Substitutions in a minibinder against a SnoaL-like protein

The target was a SnoaL-like domain-containing protein from Actinomycetes.

Target sequence: MTTREDAAATVELVRRMQECFNSRRFDQAADLHTPDFFSHPLGVPGFEAGKAAWRALVARFPDIRVVAQDILVDGDKAAVRSTVEGITGPDGDVRPMLFEIFRIDDGRFAEMWGASTGFPPAASPEDVAAG

Starting binder sequence: MKELTKEQMKYLFKLAVNLGDLLGFGDADNEALEEALKEAFMGYFDIEEDDPAVKEIEKFLKKALKEFAKFLKKGGKNAKEFLKALEQ

Folding the sequences together gives this model.
Amino acid sequence: MTTREDAAATVELVRRMQECFNSRRFDQAADLHTPDFFSHPLGVPGFEAGKAAWRALVARFPDIRVVAQDILVDGDKAAVRSTVEGITGPDGDVRPMLFEIFRIDDGRFAEMWGASTGFPPAASPEDVAAG
Amino acid sequence: MKELTKEQMKYLFKLAVNLGDLLGFGDADNEALEEALKEAFMGYFDIEEDDPAVKEIEKFLKKALKEFAKFLKKGGKNAKEFLKALEQ
């Protein structure tokens, strides 16, 4: 495979992962990850944790959708910048930004790092409701 | 299988606190968060639904999320700070 063909396969992998999330077909995403896949934001191994994160996220934001804006591939790494749709904050709709780096092994996600910005604050309506 | 191992407790506590921090606590979806965390833990450790440990998992999850929520309400910043403080 050429470097260009390897990069195209990695881009396809990222797009397939986002398709699984956006269509709520979470179990189909499991095969896109190595058995020992590790999520640094969640701090634990296994895609089961990532699937839990996806389910919880959809439960909180039922219309959530992730749209890749940049997919940059170099060697065994992919850097992905995505916008997040379907998020409503206290001052109206917002469009958070998601930044991820993936390590790829045998055509599957083996490790990821990530951060986001622009999500509405975590729930503190108990404090407001009490006041 | 009555009791969670040290490694299982560490996994579950890390996951619950980190995911709770990312998504927030105290909204109408806390039950969904708890269920998702339970399913992830059971899937990762191959725990069946009829295992006696399931009730222990549920109790541990509720406690972990409550303790983290208390930490945040008292002015704590995030999961990383909370997990570090517990190691003290």

Every structure and outcome described here was predicted by computation, and none was measured in an assay.

The first variant combined Y11→L, N18→V and L23→Y in the binder's first helix. Y11 had rested on target V44 and P45, N18 had hydrogen-bonded to the backbone of target L42, and L23 had met target L57 and R60. The modelled interface deteriorated sharply, and no reliable pose emerged. Valine cannot form a side-chain hydrogen bond, but any of the three changes could have been responsible.

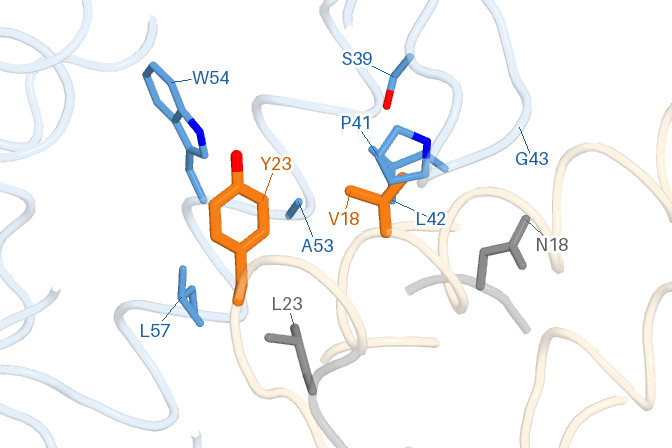
L23→Y and N18→V near target L42, A53 and L57, with old side chains in gray, new ones in orange and target residues in blue. In every panel, a dashed line is a polar contact in that particular model; the text follows the consensus of the predictions, so the two can differ.

The starting design, still the incumbent, next received Y11→F and N18→I, at the tyrosine over target V44 and P45 and the asparagine bonded to target L42. Again the modelled interface deteriorated greatly, leaving the binder's position uncertain. Keeping the aromatic ring was not enough, which suggested that the tyrosine hydroxyl, the asparagine amide or both mattered.

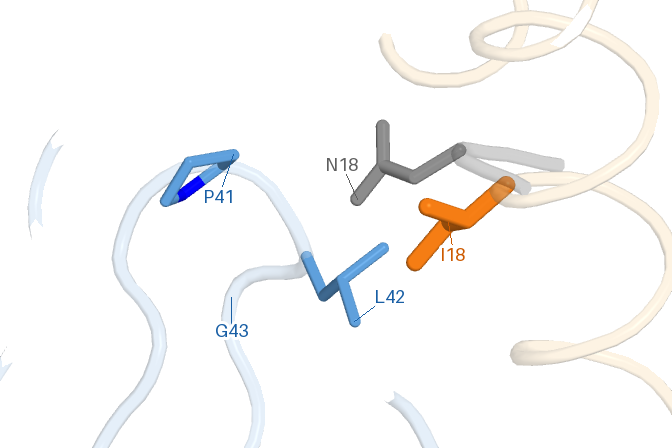
N18→I beside target P41, L42 and G43.

Y11→V replaced the same ring on target V44 and P45, while D29→N altered a loop residue with no steady target contact. A large deterioration of the modelled interface followed, with no dependable pose. Since N18 was intact this time, suspicion fell on the loss of Y11, whose broad face a short valine could hardly replace.

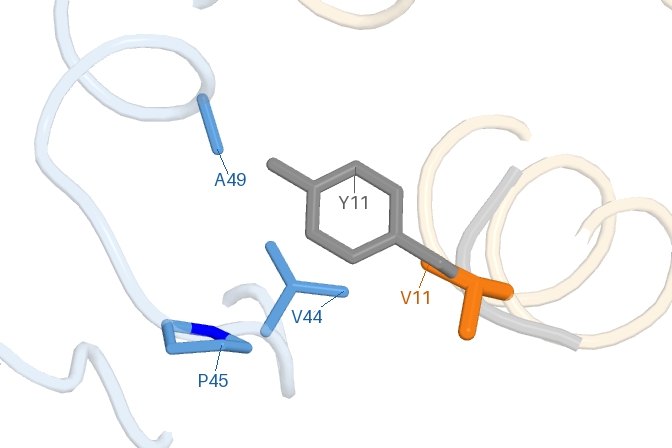
Y11→V with target V44, P45 and A49.

L19→F enlarged a first-helix residue that lay against target L42 and A53, and G26→A changed a loop glycine that grazed target A123. The modelled interface was essentially unchanged, and the incumbent stayed. F19 added contacts with target A52 and A56, but binder L15 lost target L42 and binder A36 lost target A52. The ring appeared to gain its packing at its neighbours' expense.

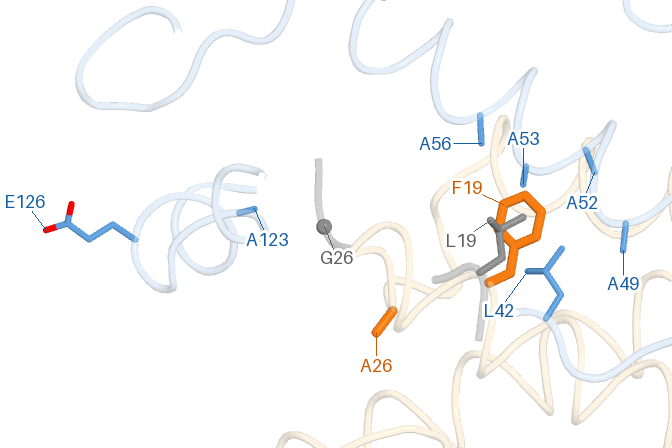
L19→F and G26→A among target L42, A52, A53, A56 and A123.

G26→R, at the glycine near target A123, was paired with A40→H, at a second-helix alanine that brushed target E48, A49 and A52. The modelled interface deteriorated, and the binder could not be placed with confidence. Histidine may have been too bulky so close to the target helix, although the arginine's part could not be separated.

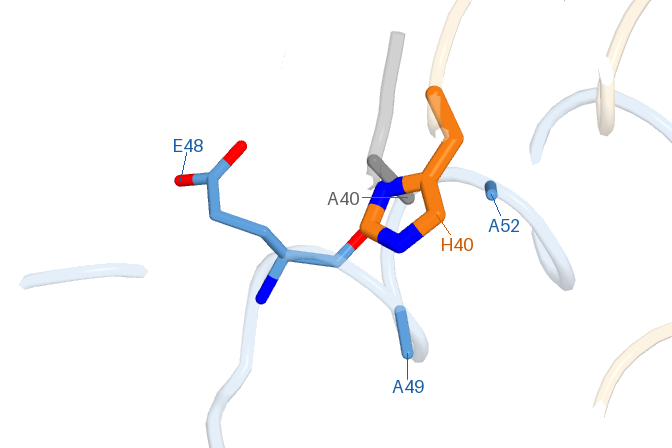
A40→H facing target E48, A49 and A52.

Another variant carried L19→A, F25→N and A32→E. L19 had packed against target L42 and A53, whereas F25 in the loop and A32 in the second helix had only skimmed target A123 and A59, respectively. The modelled interface improved, and this variant became the incumbent.

A19 barely reached target L42, N25 settled against target A122, and E32 stayed lightly on target A59. Binder L22 gained target P41 and binder L23 gained target A53, although L23 lost its backbone hydrogen bond to target R60 and binder L15 lost target L42. A smaller residue at position 19 may have let nearby leucines settle in, but no substitution was tested alone.

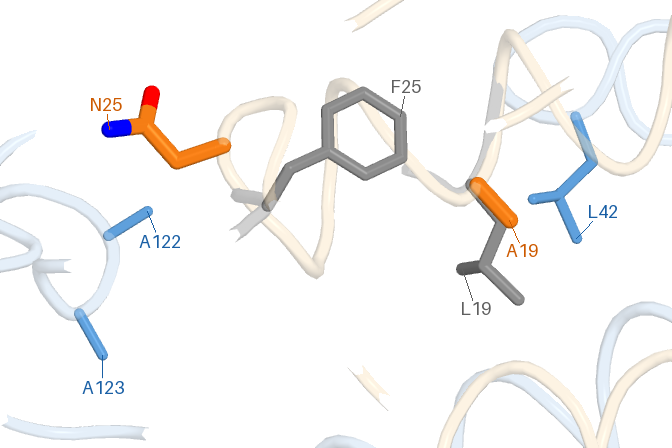
F25→N and L19→A with target L42, A122 and A123.

The new incumbent received K14→R, N25→T and L33→M. K14 had lain at the edge of target L42, G43 and V44, N25 against target A122, and L33 just within reach of target A56. These changes made the modelled interface deteriorate severely, with no trustworthy pose. Threonine's branching might have disturbed the binder loop, but the contacts did not identify a cause.

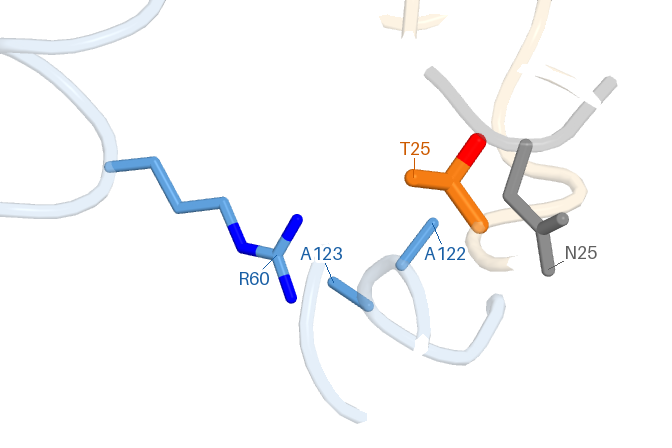
N25→T near target R60, A122 and A123.

A19→I, L23→V and Y44→F were tried together. A19 had hardly touched target L42, L23 had covered target A53, A56 and L57, and Y44 in the second helix had lain across target P45, G46 and E48. The modelled interface deteriorated markedly.

The pose shifted. F44 kept the tyrosine's partners and I19 reached target A52 and A53, but V23 held only target A56. Binder L15, L22 and N25 lost target V44, P41 and A122, respectively. Shortening position 23 while enlarging position 19 probably changed how the first helix sat.

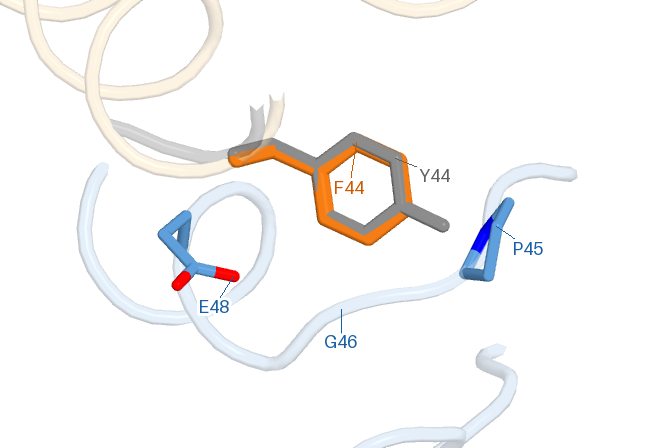
Y44→F over target P45, G46 and E48.

G24→F altered a loop glycine that grazed target A122, and E39→Q neutralized the second-helix glutamate that formed a salt bridge with target R55. The result was a steep deterioration of the modelled interface. The binder adopted a different pose, with F24 making no steady contact and the backbone of Q39 bonding to target W113. The charge pair may have helped locate the binder, or the loop may have needed glycine's flexibility.

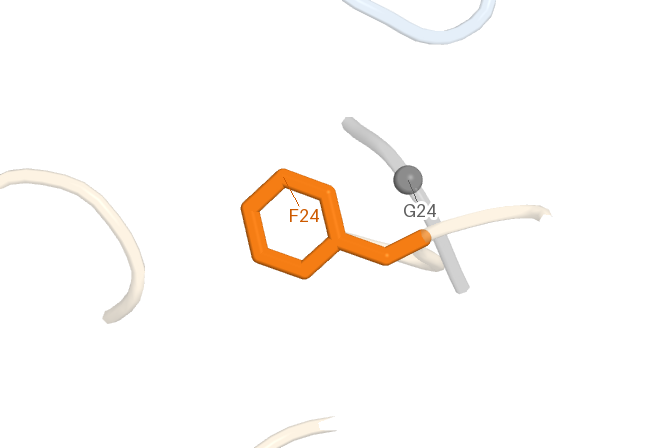
G24→F, with no target residue close enough to be drawn.

L15→A trimmed a first-helix leucine lying on target V44 and A49, and L37→M changed a second-helix leucine barely in contact with target A52. The modelled interface deteriorated badly, and no convincing pose was found. Alanine would leave much of the leucine's nonpolar patch uncovered, a plausible though unisolated cause.

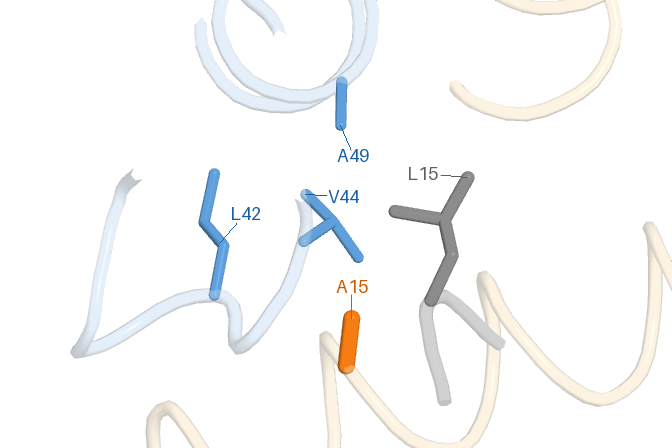
L15→A beside target L42, V44 and A49.

Y11→E, N25→S and E39→K came next. In the incumbent, Y11 both packed on target V44 and P45 and hydrogen-bonded to the P45 backbone, N25 met target A122, and E39 paired with target R55. The modelled interface deteriorated. In a different pose, E11, S25 and K39 only brushed target L72, T117 and W113, respectively. A charge on the nonpolar patch and a lysine facing arginine would both be expected to disfavor the original site.

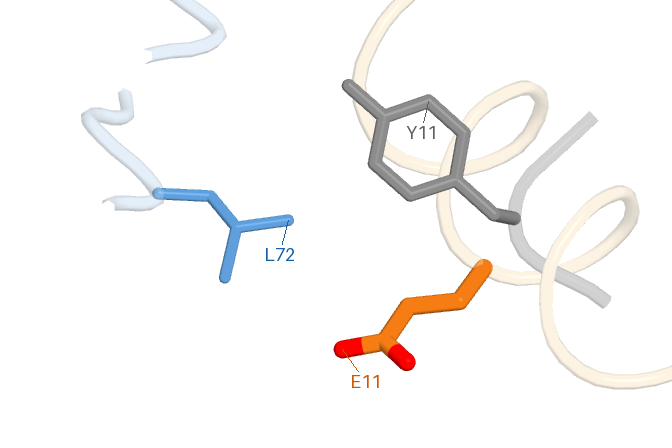
Y11→E near target L72.

K14→R was then combined with L23→I and N25→H. The lysine had bordered target L42, G43 and V44, the leucine had covered target A53, A56 and L57, and the asparagine had touched target A122. Here the modelled interface deteriorated heavily. The binder lay differently, with R14 and I23 lacking steady contacts and H25 grazing target G118. Isoleucine, like valine, branches near the backbone and may have fitted position 23 poorly, though N25 had also been replaced.

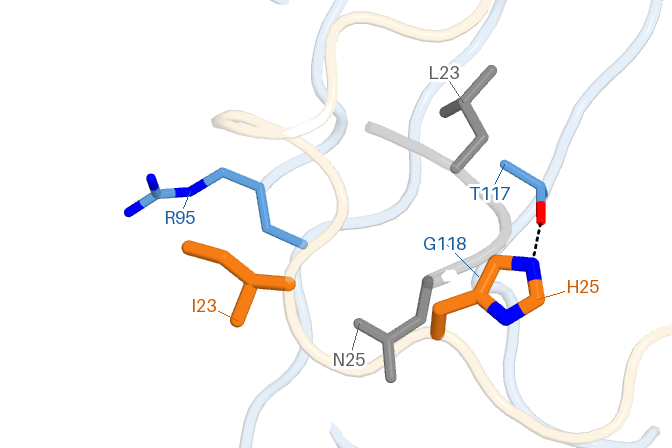
N25→H and L23→I with target R95, T117 and G118.

A19→D, L37→I and A40→E changed two residues in light contact with target L42 and A52, respectively, and an alanine packed against target E48. The modelled interface suffered a large deterioration, and the pose was unresolved. Aspartate would bring a charge into nonpolar surroundings, while glutamate would face the like charge of target E48. Either could have been costly.

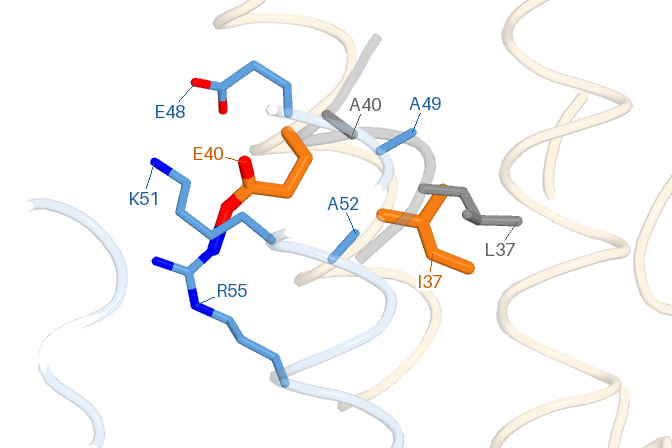
A40→E and L37→I opposite target E48, A49, K51, A52 and R55.

D27→H, L33→Y and L37→Y put rings at positions that had only skimmed target V128, A56 and A52, respectively. The modelled interface deteriorated drastically and gave no credible pose. Such faint contacts explained little, although the two tyrosines might have crowded the target helix or upset the binder's own packing.

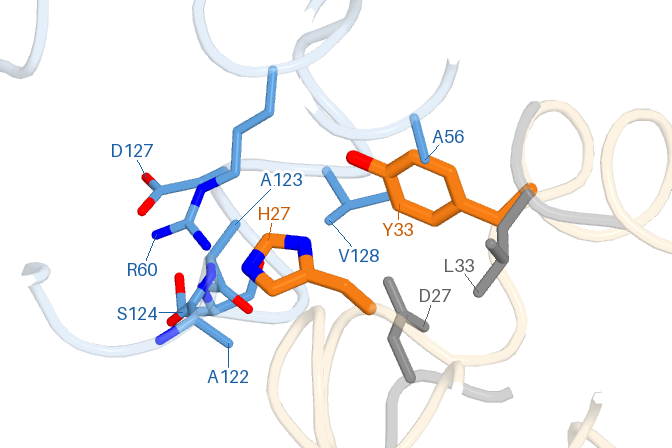
D27→H and L33→Y near target A56, R60 and V128.

L22→F, G43→V and Y44→A were introduced together in the binder. L22 had rested on target P41, G43 had grazed target E48, and Y44 had spanned target P45, G46 and E48. Deterioration of the modelled interface was severe, with no reliable placement. Removing the ring at position 44 would sacrifice a broad contact, and the two enlarged residues may have added crowding.

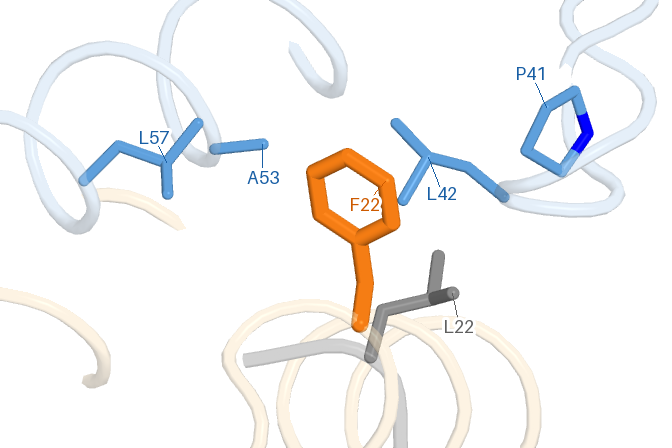
L22→F among target P41, L42, A53 and L57.

Y11→V was tried with A36→W, replacing the tyrosine on target V44 and P45 and a second-helix alanine set against target A52. The modelled interface deteriorated greatly, and the binder found no definite pose. Valine had already accompanied a similar result, so the tryptophan's effect was uncertain, but a close approach between two alanines would leave little room for it.

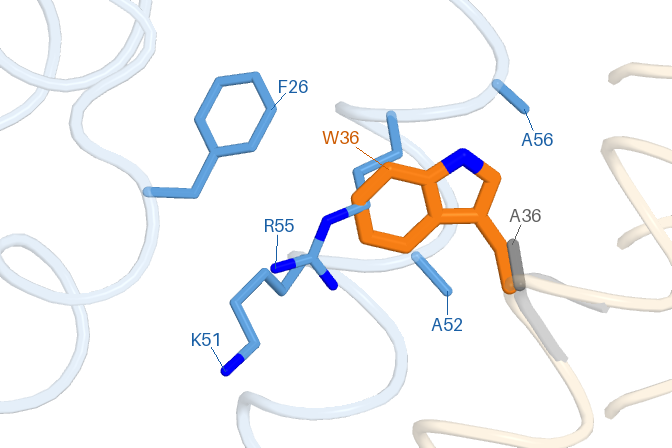
A36→W facing target K51, A52, R55 and A56.

G26→L and D46→K changed two loop residues, neither of which had a steady target contact in the incumbent. The modelled interface improved, and both substitutions were carried forward. L26 lightly touched target V128, while K46 remained out of contact. Binder L23 regained its backbone hydrogen bond to target R60, and binder N25 lost target A122. Leucine may have reshaped its loop favorably, though an indirect effect of the charge reversal was also possible.

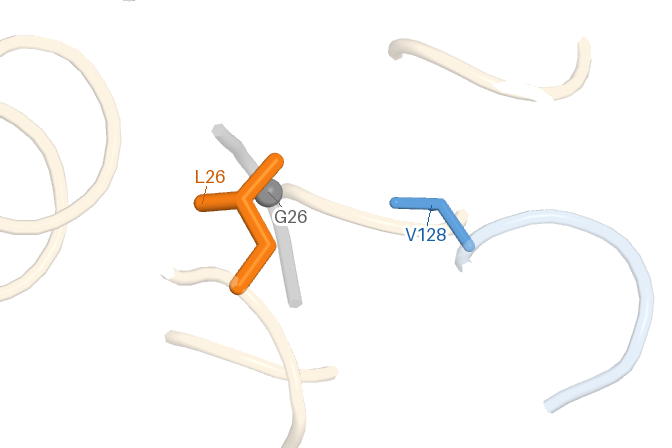
G26→L beside target V128.

That incumbent received K14→R, F41→V and F60→L. K14 had bordered target L42, G43 and V44, while the phenylalanines, in the binder's second and third helices, had no steady target contact. With these substitutions the modelled interface improved, and the variant became the incumbent.

R14 kept the lysine's faint contacts, and V41 and L60 stayed clear of the target. Binder L15 recovered target L42, while binder Y11 kept its packing but lost its hydrogen bond to target P45. Altered packing within the binder may have adjusted the helices, but the contacts did not settle this. The earlier setbacks involving K14→R had probably owed more to its companion substitutions.

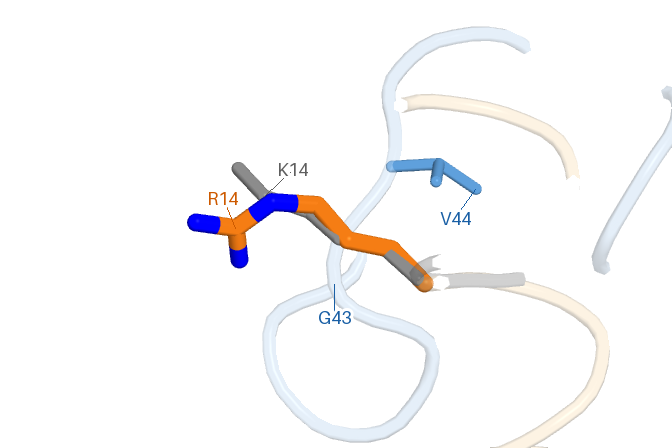
K14→R next to target G43 and V44.

This was the best design overall, with a confidently predicted interface greatly improved over the start. It carried K14→R, L19→A, F25→N, G26→L, A32→E, F41→V, D46→K and F60→L.

Final binder sequence: MKELTKEQMKYLFRLAVNAGDLLGNLDADNEELEEALKEAVMGYFKIEEDDPAVKEIEKLLKKALKEFAKFLKKGGKNAKEFLKALEQ

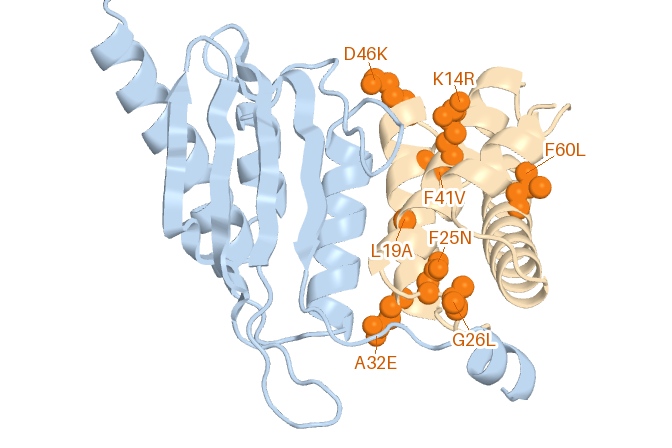
The final complex, with the target in pale blue, the binder in pale orange and side chains that differ from the start as orange spheres.

The predictions favored a binder that covered the target's P41 to G46 loop and the adjoining helix from E48 to R60. On the loop, that meant tyrosine at binder position 11, an aromatic ring at 44, leucines at 15 and 22, and asparagine at 18 to bond with the backbone of target L42. On the helix, it meant leucine at binder position 23 against target A53 and L57, alanines at 36 and 40 where the approach was close, and glutamate at 39 opposite target R55. Alanine suited binder position 19, where phenylalanine had brought no net gain.

The predictions disfavored variants that replaced these anchors, put bulk at binder positions 36 or 40, placed acids at 11, 19 or 40, or removed the negative charge at 39. Because substitutions always came in groups, these preferences remained inferences. The predicted gains came from keeping the anchors and changing the residues around and behind them.